Substitutions in a minibinder designed against citryl-CoA lyase

The target is a bacterial citryl-CoA lyase.

Target sequence: MRRRRSLLFVPGNNPGMVANAGVFGADGIIFDLEDAVAQDQKDGARILVRNALAALPMKGCERIVRINSMDRPIWLEDLEAVVAGGADSIMLPKAQSRAEMEELDRTLSDAEKKVGRENGTLDVIALVETPTGIENSGDIATACRVSGMLLGAEDLTAALGVSRTVEGEEISYARGRMVMAAKAAGIDAIDTPFTDTDDMEGLVKDVLFARSIGFDGKALISPRHVEAVNRAFTPTDEEMEWARAVVRALEEGERAGKGAVSVGGKMVDAPVAARARKTLAMRGEA

Starting binder sequence: MSFKEIIKDFLNVILKRVKEYFPDYYKDFLELLEKIDDTDPDEIFNELKKEFEKFREEVLKQDLTEEQKRAFKSIEANYEFIEFFYNYFRE

Here is the predicted structure of the unmutated complex.
């Protein structure tokens, strides 16, 4: 089962939010050392996140740190702290090329060695938020350690010179491109946050749309969105009943020596069977 | 123990800023760093609190440069991080 239905951003310079992040029920927490943290606070925030990861209990969620981008030298200090603190993953902002991912992999390997952590155990989520990154998303998705890509629509639309809308037509190509690249590489596709935190109807529509086109999860900037997003990425009881019916029909047809089976008047072919088995696995029945 | 290591980490950030932007206070904070290992954690935090409060009171009376204002905010944030962990471990 995929474990990245909801990834909640938390400012890396807020000790109360850092310490309490695990109570909101998100599948992952992204401790942010980048845009949420002013330049003069980045060194203190780095240490806060490192010490919180090492000293505070955070059970039941993936612990991710968004480091500063590779166009600034401080990302190396961020990376060292992330590895020493025992994070599960890092998020690289403004990911644009396979070459960047390869440099990141080598630097992470050195940091893992220094602290005695098994090589290659720290995952990477690439934050793809530039036109160049979108164009290169296929290459980024196949790079070593990359286990997910996250769409950053705010930075992307700024680079495109367009405004965000509730409907999201302005990011439609980017969404499709990233889902295709992630699926081709067998990694998670994570949708951009819904930034109007008071619009719960808009959130629900947006997350259901993201699921409908193949996203595996969504990033969040508000704890209030966690439950709705988790629900959107969890099969309903109705979807589970359908999936069980498909599997039963396949088993019965196999025993009877039939070449074709149907459920609800529709033929069950290989793609339908695969989708049903995936649905069951998402709730622990496969 | 773990709280003493946490104090040292944040106090080193404080010391870096104080040395560069408020050097008259550097020795006071350095003395706290040097005695952490030999002093009770509650006593160290209380002394740090007193030193920071004195620092804040005296510095805020001055006409600070923009660089000094940003440094003060960083020092204050790191003190608050120490305070957060102190309260966390006390509970």
């Amino acid at each position: 089962m995929r474990r990245r239905r909801s990834l909640l951003f938390v400012p890396g310079n807020n000790p109360g939010m850092v310490a309490n992040a695990g109570v909101f029920g998100a599948d992952g927490i992204i401790f942010d050392l980048e845009d949420a943290v002013a330049q003069d606070q980045k060194d203190g925030a780095r240490i806060l996140v490192r010490n919180a990861l090492a000293a505070l209990p955070m059970k039941g969620c993936e612990r991710i740190v968004r480091i500063n981008s590779m166009d600034r030298p401080i990302w190396l200090e961020d990376l060292e702290a992330v590895v020493a603190g025992g994070a599960d993953s890092i998020m690289l902002p403004k990911a644009q090329s396979r070459a960047e991912m390869e440099e990141l992999d080598r630097t992470l390997s050195d940091a893992e060695k220094k602290v005695g952590r098994e090589n290659g155990t720290l995952d990477v989520i690439a934050l793809v938020e530039t036109p160049t990154g979108i164009e290169n998303s296929g290459d980024i998705a196949t790079a070593c350690r990359v286990s997910g890509m996250l769409l950053g629509a705010e930075d992307l639309t700024a680079a495109l010179g367009v405004s965000r809308t509730v409907e999201g037509e302005e990011i439609s190509y980017a969404r499709g491109r990233m889902v295709m690249a992630a699926k081709a590489a067998g990694i998670d596709a994570i949708d951009t946050p819904f930034t109007d935190t008071d619009d719960m109807e808009g959130l629900v529509k947006d997350v259901l749309f993201a699921r409908s086109i193949g996203f595996d999860g969504k990033a969040l900037i508000s704890p209030r969105h966690v439950e709705a997003v988790n629900r959107a990425f969890t099969p309903t009881d109705e979807e589970m009943e359908w999936a069980r019916a498909v599997v039963r029909a396949l088993e019965e047809g196999e025993r009877a020596g039939k070449g074709a089976v149907s459920v609800g008047g529709k033929m069950v072919d290989a793609p339908v069977a695969a989708r049903a088995r995936k649905t069951l696995a998402m709730r622990g029945e496969a | 123990m773990s709280f003493k290591e946490i104090i040292k980490d944040f106090l080193n950030v404080i010391l870096k800023r104080v040395k560069e932007y408020f050097p008259d206070y550097y020795k006071d904070f350095l003395e706290l760093l040097e005695k952490i290992d030999d002093t009770d954690p509650d006593e160290i935090f209380n002394e740090l609190k007193k030193e920071f409060e004195k620092f804040r009171e005296e510095v805020l009376k001055q006409d600070l440069t923009e660089e000094q204002k940003r440094a003060f905010k960083s020092i204050e944030a790191n003190y608050e991080f120490i305070e957060f962990f102190y309260n966390y471990f006390r509970e």

All structures and effects described here are predictions from a model, and none has been checked by experiment.

Round 1. The substitution F81I, in helix 4 of the binder, is strongly disfavored by the calculation. In the starting design, F81 lies against target residues N13, P15, G44 and L48. With isoleucine, the model cannot place the binder on the target with confidence, so no new contacts can be described. Isoleucine is hydrophobic but shorter and branched close to the backbone, and it probably cannot span the surface that the ring covers. The starting design remains the baseline.

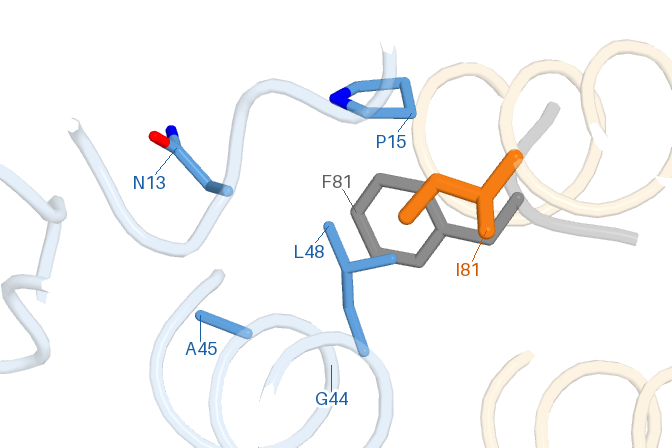
F81I is shown with target residues N13, P15, G44, A45 and L48, with the old side chain in gray, the new one in orange and the target's residues in blue. In every panel, a dashed line is a polar contact in that particular model; the description keeps to bonds found in a majority of the models.

Round 2. F10H, in helix 1, comes out ahead in the prediction. The phenylalanine rests on target I47 and L48, and the histidine keeps both contacts while adding a hydrogen bond to target N51. Binder F84 also gains a contact with target L56. A ring that can both pack and hydrogen bond plausibly suits a spot where aliphatic side chains border an amide. The design carrying H10 becomes the baseline.

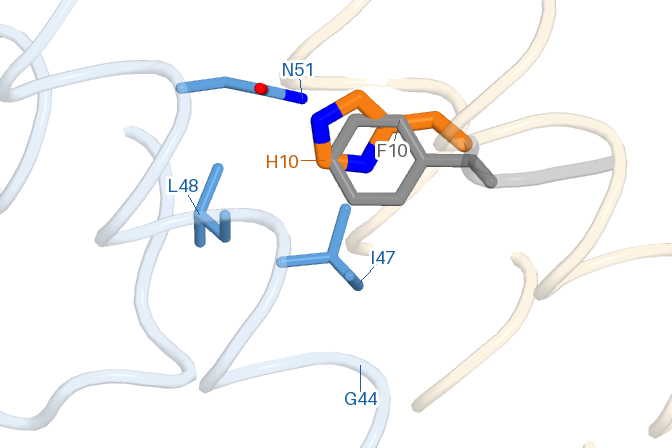
F10H is shown with target residues G44, I47, L48 and N51.

Round 3. With I6L, also in helix 1, the design is predicted to bind worse. In the baseline, I6 only grazes target N51 and A55, whereas the leucine settles against N51. The contacts do not explain the loss, but the result shows that closer contact need not be an improvement. I6 is retained.

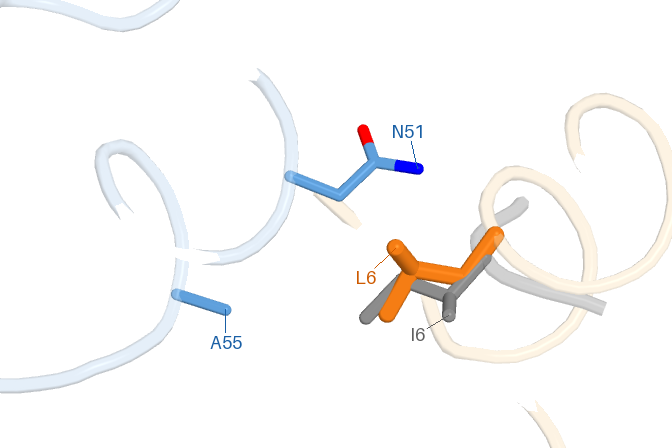
I6L is shown with target residues N51 and A55.

Round 4. V13A, further along helix 1, is predicted to diminish binding sharply. The valine sits on target G44, where the absence of a side chain leaves room for a binder group to approach the target helix. Alanine loses that contact and only brushes target D43 and I47. Helix 4 changes its contacts as well: binder K73 meets target D40, S74 hydrogen bonds to target D43 and A77 meets target Q41, while F84 leaves target L56. Removing two methyl groups may leave a gap that lets the binder shift into a poorer position. The baseline keeps V13.

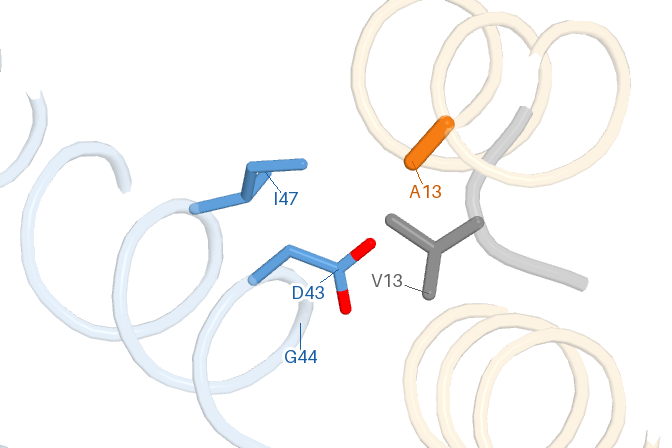
V13A is shown with target residues D43, G44 and I47.

Round 5. V13W, at the same position, comes out far behind in the prediction. The tryptophan keeps the contact with target G44, extends onto D43 and I47, and forms a hydrogen bond to D43. These additions do not account for the outcome. Since both a smaller and a much larger residue fare badly, a reasonable inference is that the space over G44 fits a side chain of about valine's size. V13 again stays.

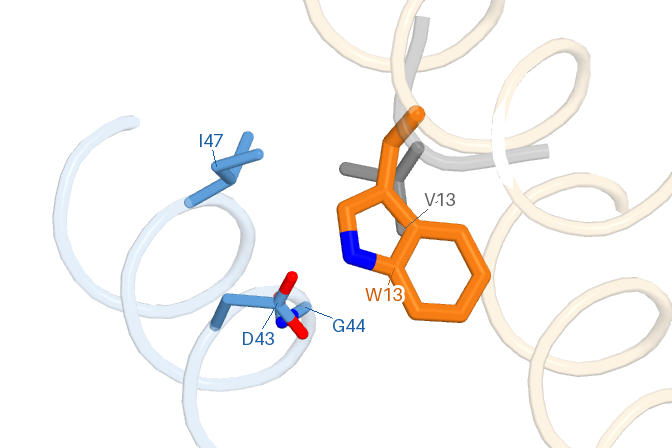
V13W is shown with target residues D43, G44 and I47.

Round 6. The calculation favors M1P, in the loop at the binder's N terminus. The methionine contacts target N51, while the proline lies against target A54 and A55 instead. A compact, rigid ring may match these small nonpolar residues well, and it has less freedom to lose on binding than a flexible methionine. P1 joins H10 in the new baseline.

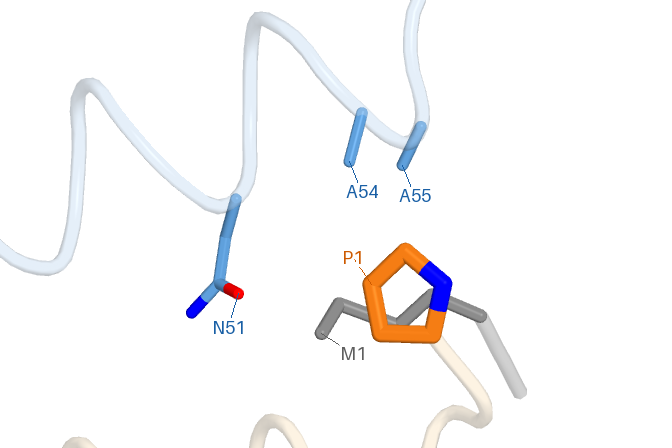
M1P is shown with target residues N51, A54 and A55.

Round 7. H10S, in helix 1, is predicted to bind much worse. In the current baseline, H10 lies on target I47 and L48, although its hydrogen bond to N51 is no longer seen. Serine makes no lasting contact with the target. In helix 4, binder F81 exchanges target N13 for N51 and A52, F85 loses target L48 and N51, and A77 picks up target P15. Alongside round 2, this suggests that position 10 needs the bulk of a ring to cover I47 and L48, and that polarity alone is insufficient. H10 is kept.

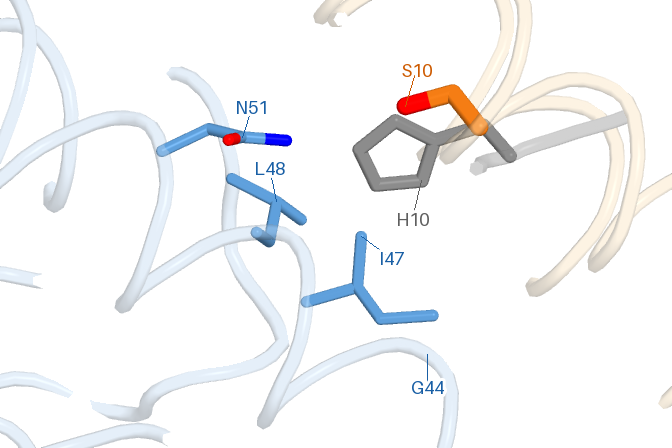
H10S is shown with target residues G44, I47, L48 and N51.

Round 8. F84N, in helix 4, is heavily disfavored by the calculation. The phenylalanine spans target A19 and L56, but the asparagine reaches only A19. Binder F81 also loses target N13 and P15, and D9 loses target I47. In exchange, binder A77 and E80 contact target P15, and H10 recovers its hydrogen bond to target N51. A short amide is probably a poor cover for this nonpolar patch, and the change appears to unsettle the neighboring ring at position 81. The baseline is unchanged.

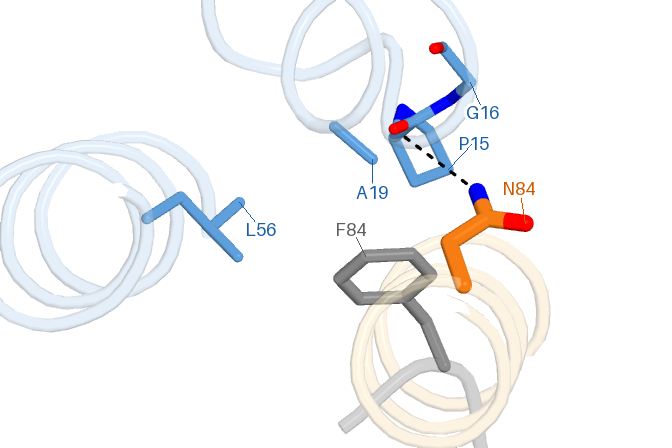
F84N is shown with target residues P15, G16, A19 and L56.

Round 9. F81M, in helix 4, comes out about level with the baseline in the prediction. F81 here contacts target N13, P15 and L48, and the methionine keeps the last two while trading N13 for A52. Binder A77 and E80 gain target P15, and H10 hydrogen bonds to target N51, but I6 loses N51 and F85 loses target L48 and A52. An aromatic ring is therefore not essential at this position. A long, flexible hydrophobic chain seems able to supply the reach that isoleucine presumably lacks in round 1. With no clear gain, F81 stays in the baseline.

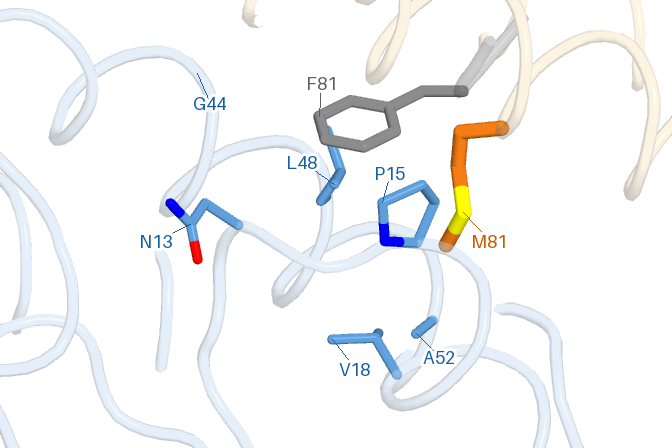
F81M is shown with target residues N13, P15, V18, G44, L48 and A52.

Round 10. F81Y is predicted to boost binding. The tyrosine preserves the phenylalanine's contacts with target N13, P15 and L48, adds G44, and forms a hydrogen bond to the backbone of N13. That residue lies in a loop, where backbone groups are often more available than in a helix. The three substitutions at position 81 together suggest that hydrophobic reach maintains the fit, and that a hydroxyl at the tip of the ring improves it. Y81 is carried forward with P1 and H10.

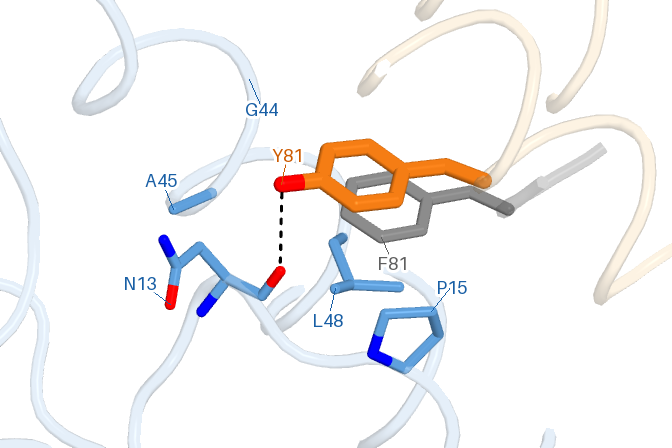
F81Y is shown with target residues N13, P15, G44, A45 and L48.

Round 11. D9E, in helix 1, leaves predicted binding essentially unchanged. Both acids lie against target I47, form a salt bridge with R50 and hydrogen bond to N51. Elsewhere, binder P1 gains target N51, V13 gains target D43 and Y88 hydrogen bonds to the backbone of target A55, while F85 loses target A52. The carboxylate evidently reaches its partners at either length, helped perhaps by the flexibility of the arginine. The baseline retains D9.

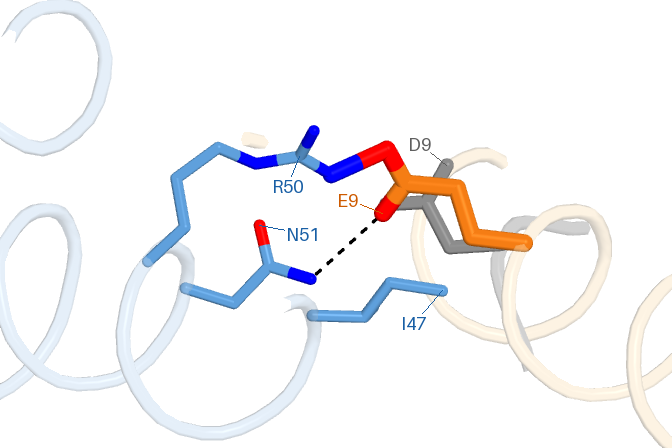
D9E is shown with target residues I47, R50 and N51.

Round 12. R17I, in helix 1, falls behind in the prediction. The arginine forms a salt bridge with target D43 and a hydrogen bond to the backbone of target D40. Isoleucine can do neither and has no persistent contact with the target. Neighboring binder K16 takes over the salt bridge to D43, but this apparently does not make up for the arginine, which engages both sites in this acidic region at once. R17 is kept.

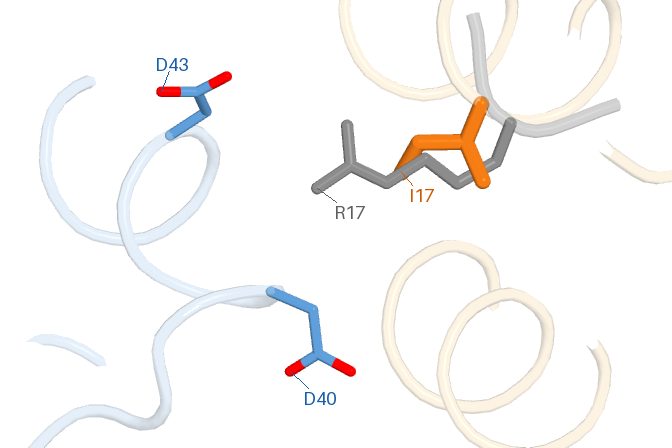
R17I is shown with target residues D40 and D43.

Round 13. F85Y, in helix 4, is disfavored by the calculation. The phenylalanine nestles among target L48, N51, A52 and L56. The tyrosine still packs against L48, N51 and L56 and hydrogen bonds to the backbone of L48 and A52, but it no longer packs against A52. Unlike N13 in round 10, these two residues lie in a helix, whose backbone groups are largely paired already. The new bonds may therefore offer too little to repay burying a hydroxyl in a mostly nonpolar site. F85 remains.

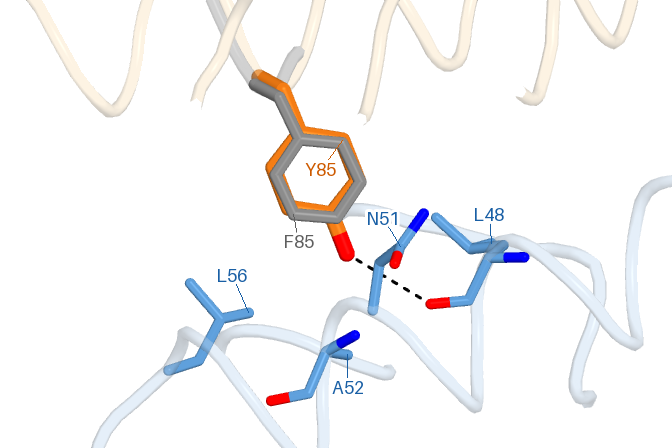
F85Y is shown with target residues L48, N51, A52 and L56.

Round 14. K73L, in helix 4, is neither favored nor disfavored by the calculation. Lysine and leucine each make only glancing contact with target Q41. The position appears to lie at the margin of the interface, where exchanging a charge for a hydrophobic group has little consequence. The baseline keeps K73.

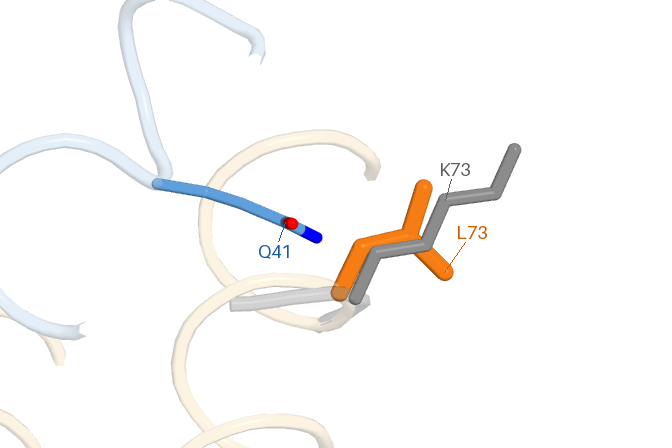
K73L is shown with target residue Q41.

The best design overall is the baseline established in round 10, which carries M1P, F10H and F81Y. It comes out far ahead of the starting design in the prediction, and its interface is modelled with confidence.

Final binder sequence: PSFKEIIKDHLNVILKRVKEYFPDYYKDFLELLEKIDDTDPDEIFNELKKEFEKFREEVLKQDLTEEQKRAFKSIEANYEYIEFFYNYFRE

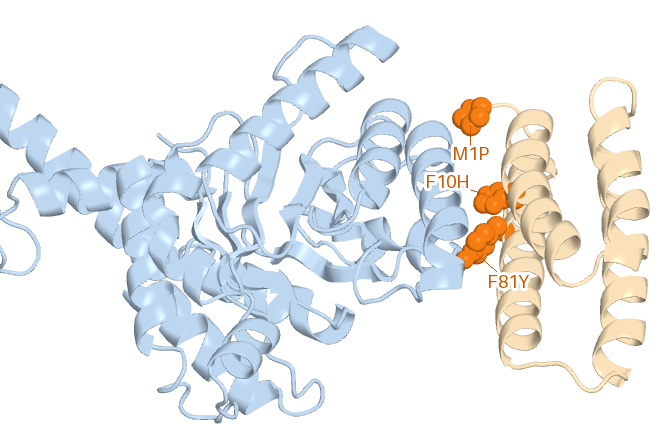
The final complex is shown with the target in pale blue, the binder in pale orange and the side chains that differ from the start (M1P, F10H and F81Y) as orange spheres.

For this target, the predictions favor a binder whose helices 1 and 4 cover the largely nonpolar surface formed by target P15, A19, G44, I47, L48, A52 and L56. In helix 4, position 81 does best with a tyrosine that reaches the backbone of target N13, although phenylalanine and methionine are tolerated. Positions 84 and 85 favor phenylalanine over the more polar alternatives tried. In helix 1, position 10 favors a ring over target I47 and L48, with histidine ahead of phenylalanine, even though its hydrogen bond to N51 is absent from the final model. Position 13 favors valine over target G44, position 6 favors isoleucine over leucine, and an N-terminal proline suits target A54 and A55.

Around this core, the predictions favor complementary charges, with arginine at binder position 17 facing target D40 and D43, and either acid at position 9 facing target R50. Binder R70 and S74 also engage target D40, and Y88 rests on target L56, but these positions are not varied. The changes to avoid are isoleucine at 81, a small polar residue at 10 or 84, a much smaller or larger residue at 13, a hydroxyl on the ring at 85 and a hydrophobic replacement for the arginine at 17. Added hydrogen bonds appear to help only when the side chain also fits the surface around it.